# Fitting a nanobody to a chromate resistance protein

This site on a chromate resistance protein from Rhodospirillales posed a mixed chemical problem. Nonpolar side chains on its strands lay beside helices and loops bearing threonines, acidic residues and several arginines. A binder had to cover the nonpolar surface while leaving polar groups with either a partner or access to water.

Target sequence: MDASPISPESLFAATLGFPGPQILDVRPDAAFATAEHALPHALRRDPESVAAWAGKLELHRPVVACCLHGHAASQEVSAALARRGLTAHYLEGGIEGWAALGLPLAPKPGRPSVWVTRARPKVDRVACPWLLRRFVDPDARILFIAPAEVTRVAETTGGTAFDIPGAPYTHEGEGCSFDAFLTRHRPDDPALALLARIIRGADTERPGLHPAAGGLFAAALGFSALIPDDHALLRHAFPLYDALYLWCRDLQQEVHRWSPAAPG

Starting nanobody (VHH): QVKLEESGGGLVQAGGSLRLSCAASGSTDDILLMGWFRQAPGKEREFVADINPGTSVTYYADSVKGRFTIYRDNYKNTVYLQMNSLKPEDTAVYYCNALAGYETLDYWGQGTQVTVSS

Structure prediction before any mutation:
Amino acid sequence: MDASPISPESLFAATLGFPGPQILDVRPDAAFATAEHALPHALRRDPESVAAWAGKLELHRPVVACCLHGHAASQEVSAALARRGLTAHYLEGGIEGWAALGLPLAPKPGRPSVWVTRARPKVDRVACPWLLRRFVDPDARILFIAPAEVTRVAETTGGTAFDIPGAPYTHEGEGCSFDAFLTRHRPDDPALALLARIIRGADTERPGLHPAAGGLFAAALGFSALIPDDHALLRHAFPLYDALYLWCRDLQQEVHRWSPAAPG
Amino acid sequence: QVKLEESGGGLVQAGGSLRLSCAASGSTDDILLMGWFRQAPGKEREFVADINPGTSVTYYADSVKGRFTIYRDNYKNTVYLQMNSLKPEDTAVYYCNALAGYETLDYWGQGTQVTVSS
């Protein structure tokens, strides 16, 4: 299968949706090393090592490979991704064409932020990485570590511990760790505030906080039991959190109750 | 993926020194930490030391502080554990470990035996 081009205008429009496409900066190392800018939210991915990272992309989201001009590197990478079953595109005209149209640029991707927590996530330790990757750092590295080692690994990596006692992001008062992430990163998003109530209800076993909390709790436990690899667990659970976020934002008024109509 | 190849184990008298080496190959750009664990017969595997290859920040288990030094060469793909003032209780199989990759997996070497005789 061959990947298709995407125009800068179409890509920009797609980035305004949620969760948006996965944008990959696949410039060869020499070109990337001297570059200053990339598309916003771009993930740095080595074009010479596609087999090493392709399987870790989210299947439910399109991918767009970007190089400087939209030629060999991005076309070869997107074609390889399409052969693996992803909805893959390459940016027509590359980063240079994007910039020439005056579309937004960001500093090129740096090293991913590192976040360290206890292994075997269920609710909070899935939801927090979801918020991070959707709203803070799309390439956030999540380390699922034995509880006794979390502090050491956070210190040595320079990462941030979460959802353990004494961590910068943890349960505070009646809130769960997700509440701490929300407050510090997206305090003014009403859809995330509603989602946080659902997550809090599920994580702290208080289903009365919102009717959806019981459902989330059950699904989270099921995913944890079904999927022993913590990173695979995130990949399978993230579409659920995307869906809950969209429901919180746009879909709460949609009613599916059966009501018989009077014969006419 | 990351492959780890240890060397430098052996037999040494108490009070002596030994240097372990661990060479990493493959996708080494994604290595967050490299270090050493050890396992004595009948005991659980225990942390010894690690190093952040990007910043050179190190961390040591209390049992080895002041006697062991972890460091990297200028080429960043090989990590060394200098073990001084060795004691019989340091006898173990020493495993190189790396936390690496996009999803941050543990990679392990095959282990190298260190035996400290009295």
């Amino acid at each position: 299968m061959d990947a298709s081009p995407i125009s800068p205008e179409s890509l920009f429009a797609a980035t305004l949706g949620f969760p948006g496409p996965q944008i990959l900066d696949v410039r060869p190392d020499a070109a990337f090393a001297t570059a200053e800018h990339a598309l916003p939210h771009a993930l740095r991915r080595d074009p010479e090592s596609v087999a090493a990272w392709a399987g870790k992309l989210e299947l439910h989201r399109p991918v767009v490979a970007c190089c400087l001009h939209g030629h060999a590197a991005s076309q070869e990478v997107s074609a390889a991704l399409a052969r693996r079953g992803l909805t893959a595109h390459y940016l027509e005209g590359g980063i240079e064409g994007w910039a020439a149209l005056g579309l937004p640029l960001a500093p090129k991707p740096g090293r991913p932020s590192v976040w360290v927590t206890r292994a075997r996530p269920k609710v909070d330790r899935v939801a927090c990485p979801w918020l991070l990757r959707r709203f803070v750092d799309p390439d956030a590295r999540i380390l699922f570590i034995a509880p006794a080692e979390v502090t050491r690994v956070a210190e040595t990596t320079g990462g941030t511990a979460f959802d353990i006692p004494g961590a910068p992001y943890t349960h505070e008062g009646e809130g769960c760790s997700f509440d701490a992430f929300l407050t510090r990163h997206r305090p003014d998003d009403p859809a995330l505030a509603l989602l946080a109530r659902i997550i809090r209800g599920a994580d702290t076993e208080r289903p009365g906080l919102h009717p959806a909390a019981g459902g989330l709790f059950a699904a989270a436990l099921g995913f944890s039991a079904l999927i022993p690899d913590d990173h695979a667990l995130l990949r399978h659970a993230f579409p659920l959190y995307d869906a809950l976020y969209l429901w919180c934002r746009d879909l709460q008024q949609e009613v599916h109750r059966w009501s018989p109509a009077a014969p006419g | 993926q990351v492959k780890l190849e240890e060397s430098g184990g052996g037999l040494v008298q108490a009070g002596g020194s030994l240097r372990l080496s661990c060479a990493a190959s493959g996708s080494t750009d994604d290595i967050l930490l490299m270090g050493w664990f050890r396992q004595a017969p009948g005991k659980e595997r225990e942390f010894v030391a690690d190093i952040n290859p990007g910043t050179s920040v190190t961390y040591y288990a209390d049992s080895v502080k002041g006697r062991f030094t972890i460091y990297r060469d200028n080429y960043k793909n090989t990590v060394y554990l200098q073990m001084n003032s060795l004691k019989p209780e340091d006898t173990a199989v020493y495993y190189c470990n790396a936390l690496a990759g996009y999803e941050t997996l543990d990679y392990w070497g095959q282990g190298t035996q260190v035996t400290v005789s009295s």

All structures and outcomes here were computed rather than measured, with each candidate judged at its predicted interface. Numbering runs sequentially along each chain, without an antibody scheme, and every substitution belongs to the binder.

In the starting model, the binder's CDR2 loop and framework Phe47 lay along the target helix running through Arg152 and Thr157. CDR1 touched that helix and the target's strand residue Leu143, while CDR3 reached the target's Arg45, Lys56, His231 and Arg235.

## 1. Glu103Met

Glu103Met in CDR3 made predicted binding much weaker than that of the starting design. The glutamate had formed a salt bridge with target Arg235 and rested against Lys56 and His231, although it lay near the like-charged Asp229. With neutral methionine, the nanobody could not be placed reliably, suggesting that the attraction outweighed the repulsion.

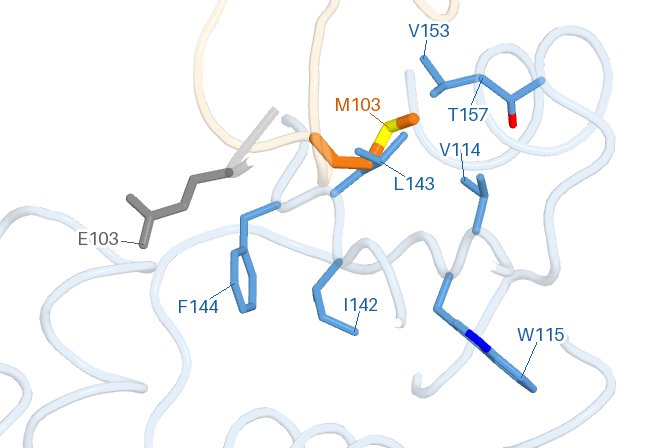
Glu103Met is overlaid on the earlier pose, with the old side chain gray, the new one orange and target residues, including Ile142, Leu143 and Phe144, blue. Only one of the repeated predictions is pictured each time, with dashes for its possible hydrogen bonds; the discussion ignores those that don't recur across predictions.

## 2. Leu33Trp

Predicted binding was greatly reduced by Leu33Trp in CDR1. Leucine had fitted against the target's Thr156 and Thr157, whereas the candidate gave no trustworthy complex. The large indole ring may have lacked room beside the helix.

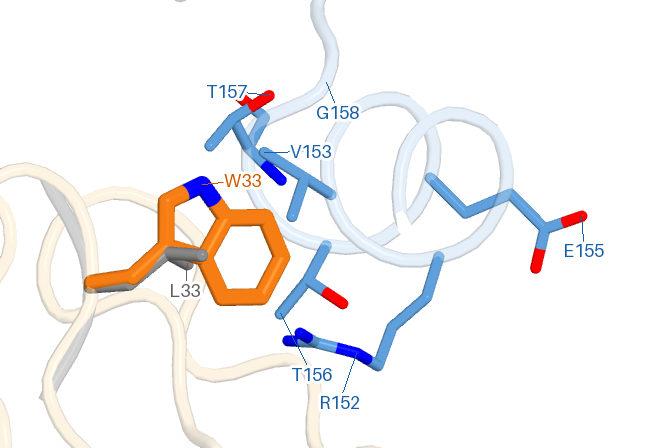
Leu33Trp is overlaid on the earlier pose near target Val153, Thr156 and Thr157.

## 3. Asp50Thr

With Asp50Thr in CDR2, predicted binding was weaker. Aspartate had made a salt bridge to target Arg152 and a hydrogen bond to Thr156. Threonine still touched both residues but made neither bond. A new contact between binder Leu99 and target Ile145 apparently could not repay that loss.

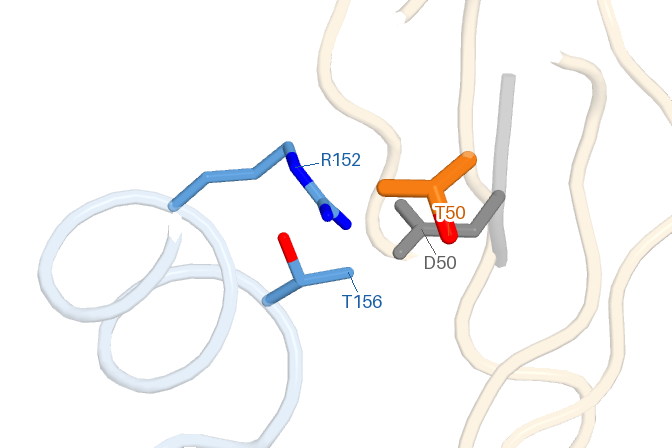
Asp50Thr is shown with target Arg152 and Thr156.

## 4. Ser27Asn + Asn52Tyr

Combining Ser27Asn in CDR1 with Asn52Tyr in CDR2 sharply reduced predicted binding. Ser27 had no lasting target contact, while Asn52 had hydrogen-bonded to the backbone of target Thr156. Losing that compact amide seemed the likelier cause, but the candidate's placement was uncertain and neither substitution was tested alone.

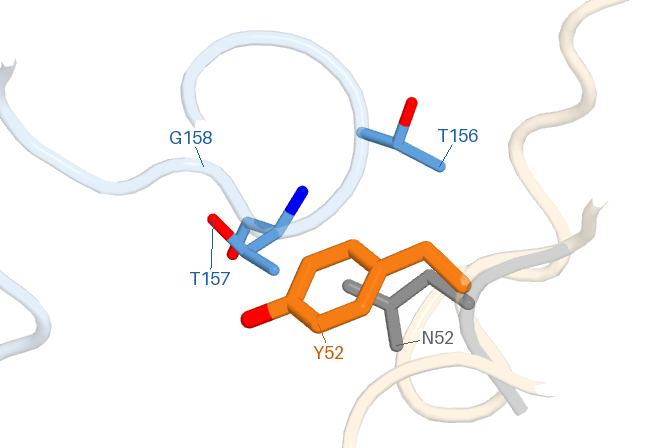
Asn52Tyr is overlaid on the earlier pose beside target Thr156, Thr157 and Gly158.

## 5. Tyr59Glu

Tyr59Glu in CDR2 left predicted binding far weaker. Tyrosine had lain against the target's Arg152 and Glu155, and no dependable arrangement emerged without it. Glutamate could in principle pair with the arginine, but it gave up the broad ring and may have been repelled by Glu155.

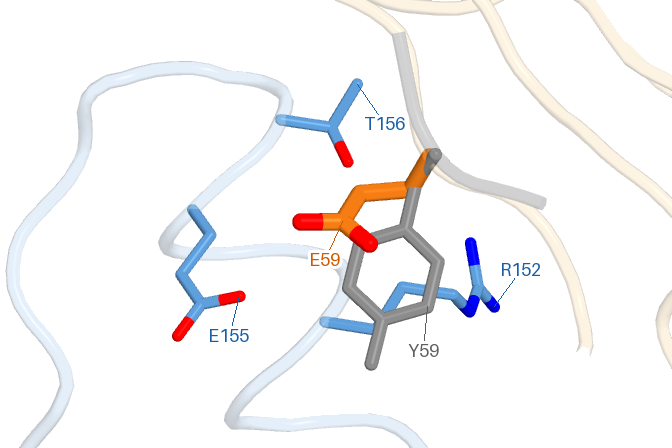
Tyr59Glu is shown with target Arg152, Glu155 and Thr156.

## 6. Val57Tyr + Glu103Asn

Predicted binding fell steeply with Val57Tyr + Glu103Asn. In CDR2, a bulky ring replaced the valine touching target Thr156. In CDR3, a shorter, neutral amide replaced the salt-bridge partner of target Arg235. Either could have contributed, and the modelled complex was too uncertain to show new contacts.

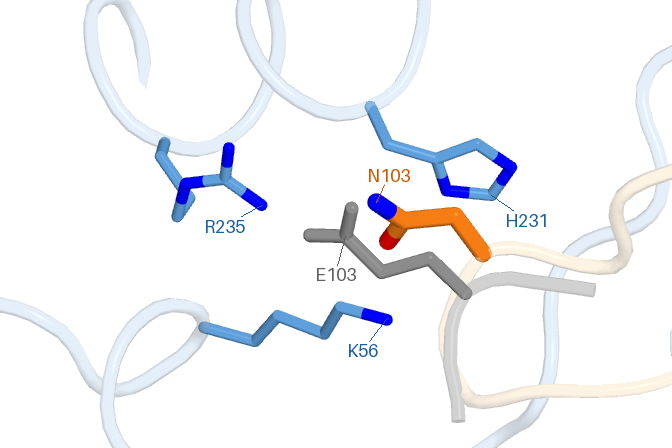
Glu103Asn is overlaid on the earlier pose near target Lys56, His231 and Arg235.

## 7. Leu32Val

Leu32Val in CDR1 left predicted binding essentially unchanged. The shorter side chain touched target Thr157 instead of Leu143, while binder Thr104 gained hydrogen bonds to the backbone of target Ile142 and Phe144. Gains and losses may have balanced, and the substitution was not kept.

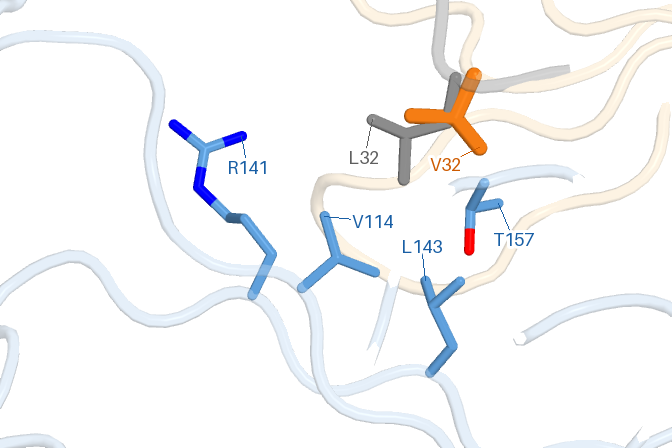
Leu32Val is shown with target Val114, Arg141, Leu143 and Thr157.

## 8. Glu103Tyr

The Glu103Tyr candidate had much weaker predicted binding and no well-defined position on the target. Tyrosine offered CDR3 a ring and a hydroxyl, but no charge to pair with target Arg235. As with methionine, the result was consistent with a need for the carboxylate.

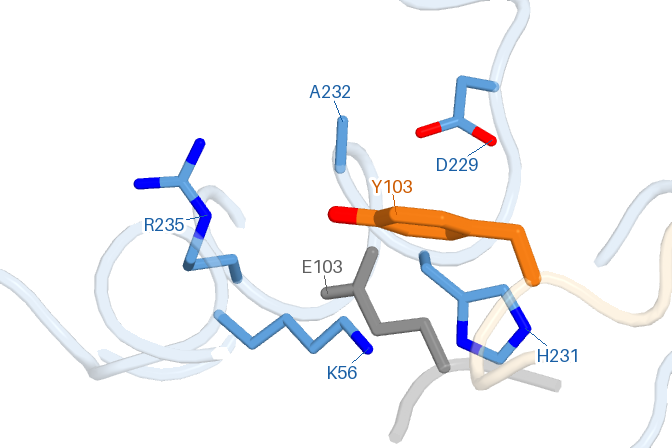
Glu103Tyr is shown with target Lys56, Asp229, His231 and Arg235.

## 9. Val57Thr

Val57Thr in CDR2 reduced predicted binding. Threonine has nearly valine's shape but exchanges a methyl for a hydroxyl, so the contact with target Thr156 may have benefited from a nonpolar surface. The candidate's geometry was too doubtful to confirm this.

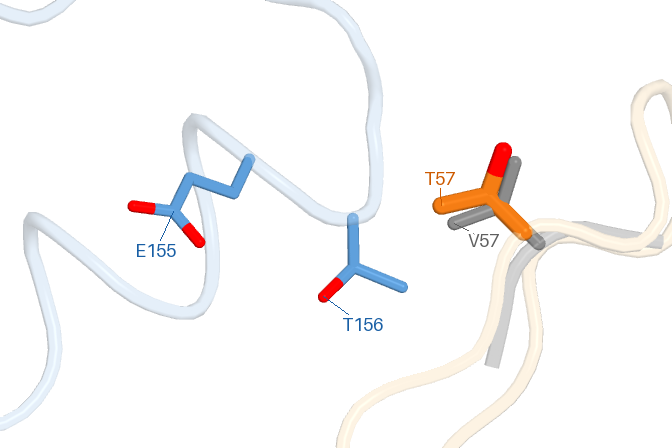
Val57Thr is shown beside target Glu155 and Thr156.

## 10. Asp106His

Asp106His in CDR3 improved predicted binding. Neither residue made a persistent target contact, so the contacts did not explain the gain, though an indirect effect on the loop was possible. This candidate replaced the starting nanobody as the best design so far.

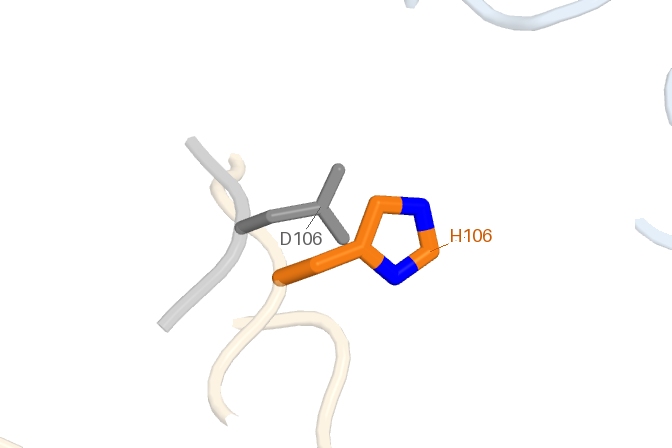
Asp106His is shown with no target residue close enough to be drawn.

## 11. Leu99Asn + Tyr102His

Against the new best design, Leu99Asn + Tyr102His in CDR3 made predicted binding far weaker. Leu99 had only grazed target Leu143 and Val153. Tyr102 had hydrogen-bonded to target Arg45 and Asp139 and leaned on Arg45 and Lys56. The candidate lacked a credible binding geometry, perhaps through losing tyrosine's reach, leucine's nonpolar bulk or both.

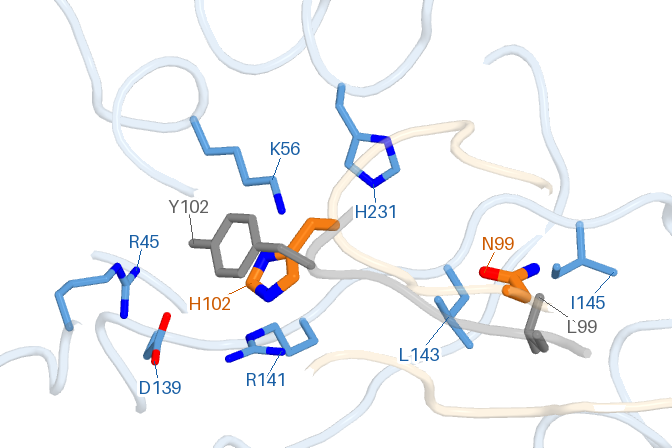
Leu99Asn + Tyr102His is shown with target residues including Arg45, Lys56, Asp139 and Leu143.

## 12. Leu32Ile

Predicted binding was weaker with Leu32Ile in CDR1. Isoleucine kept the contact with target Leu143 and added one with Arg141, but binder Glu103 lost its contact with target Lys56. Branching closer to the backbone may have shifted the fit elsewhere.

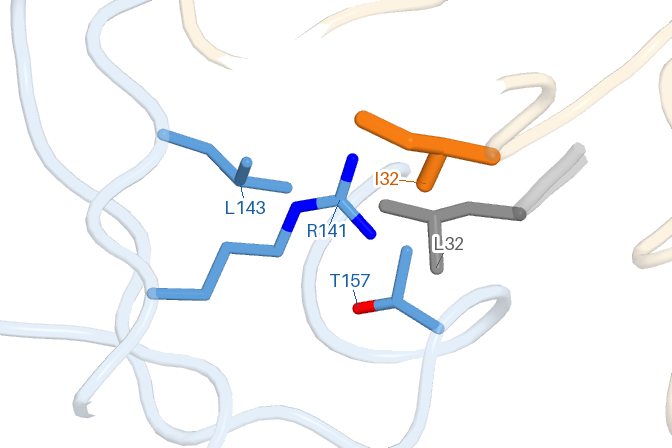
Leu32Ile is shown with target Arg141, Leu143 and Thr157.

## 13. Leu33Ile + Gly54Asp

Predicted binding was stronger with Leu33Ile + Gly54Asp. In CDR1, isoleucine preserved leucine's contacts with target Val153, Thr156 and Thr157. In CDR2, where glycine had made no stable contact, aspartate formed a salt bridge with the target's loop residue Arg111. That pairing was a plausible source of the gain, although the substitutions were not separated. Both were carried forward alongside Asp106His.

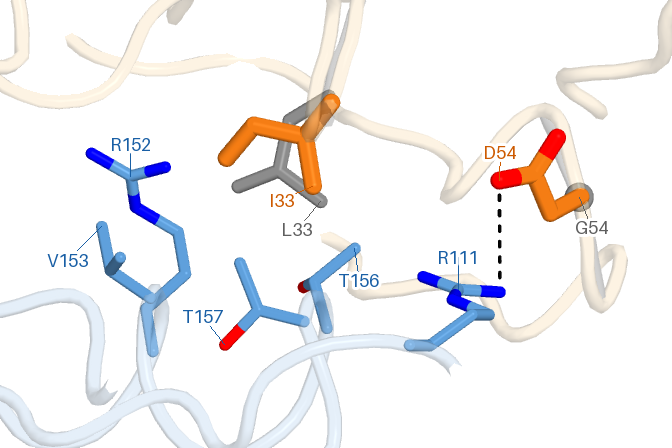
Leu33Ile + Gly54Asp is shown with target Arg111, Val153, Thr156 and Thr157.

## 14. Leu32Thr + Asn52Thr

Leu32Thr + Asn52Thr greatly reduced predicted binding relative to the best design so far. CDR1 lost the leucine that met target Leu143, and CDR2 lost the amide that bonded to the backbone of target Thr156. Threonine may have been too short for either role, but no reliable complex was obtained to distinguish them.

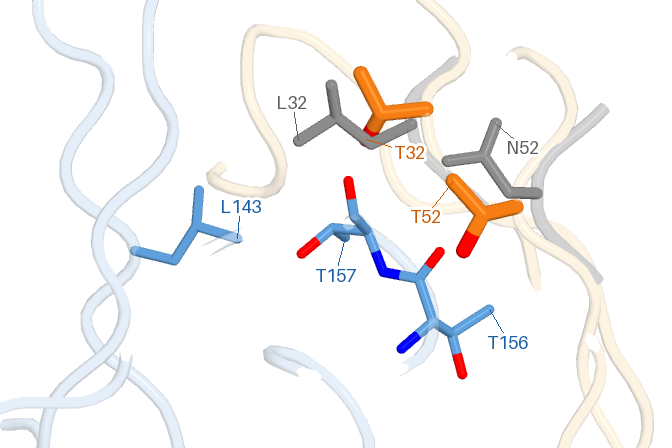
Leu32Thr + Asn52Thr is overlaid on the earlier pose near target Leu143, Thr156 and Thr157.

## 15. Ala100Gly

With Ala100Gly in CDR3, predicted binding improved. Alanine had made no consistent contact, and glycine merely brushed target Leu143. Elsewhere, binder Asp30 gained a salt bridge with target Arg141, and binder Leu32 gained contacts with target Val114 and Thr157. Removing a methyl group or freeing the backbone may have let CDR1 settle closer. The substitution was kept.

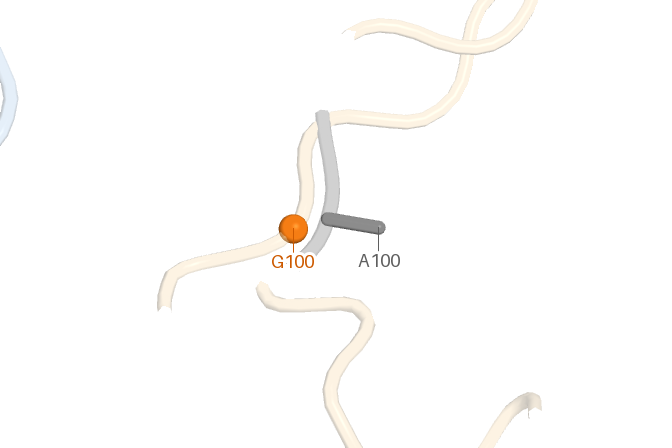
Ala100Gly is shown with no target residue near enough to be drawn.

## The resulting design

The best design overall carried Leu33Ile + Gly54Asp + Ala100Gly + Asp106His. Its predicted binding was much stronger than the starting nanobody's, and its interface was modelled with confidence.

Final sequence: QVKLEESGGGLVQAGGSLRLSCAASGSTDDILIMGWFRQAPGKEREFVADINPDTSVTYYADSVKGRFTIYRDNYKNTVYLQMNSLKPEDTAVYYCNALGGYETLHYWGQGTQVTVSS

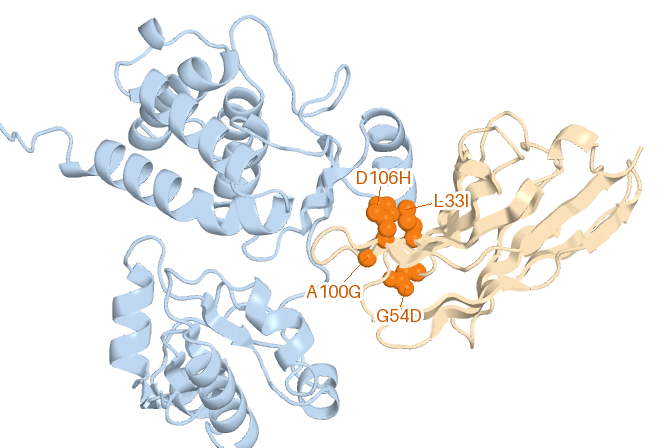
The whole final complex shows the target in pale blue and the binder in pale orange, with side chains that differ from the start as orange spheres.

## What this target wants from a binder

The predictions favored acidic side chains facing the target's arginines: binder Asp30 with Arg141, Asp50 with Arg152, Asp54 with Arg111 and Glu103 with Arg235. Among these pairs, they favored medium-sized nonpolar residues, with binder Leu32 on target Leu143 and binder Ile33 against the helix.

Binder rings at Phe47 and Tyr59 covered target Arg152, while binder Tyr102 lay against target Arg45, Trp53 and Lys56. The binder's small polar Asn52 and Thr104 bonded to the target backbone. Glycine at binder position 100 and histidine at 106 appeared to help indirectly.

On the binder, the predictions disfavored neutralizing positions 50 or 103, placing tryptophan at 33, putting isoleucine at 32 or threonine at 57, and trading the ring at 59 for an acid. Replacing Asn52 or Tyr102 also looked risky, though that evidence came only from paired substitutions.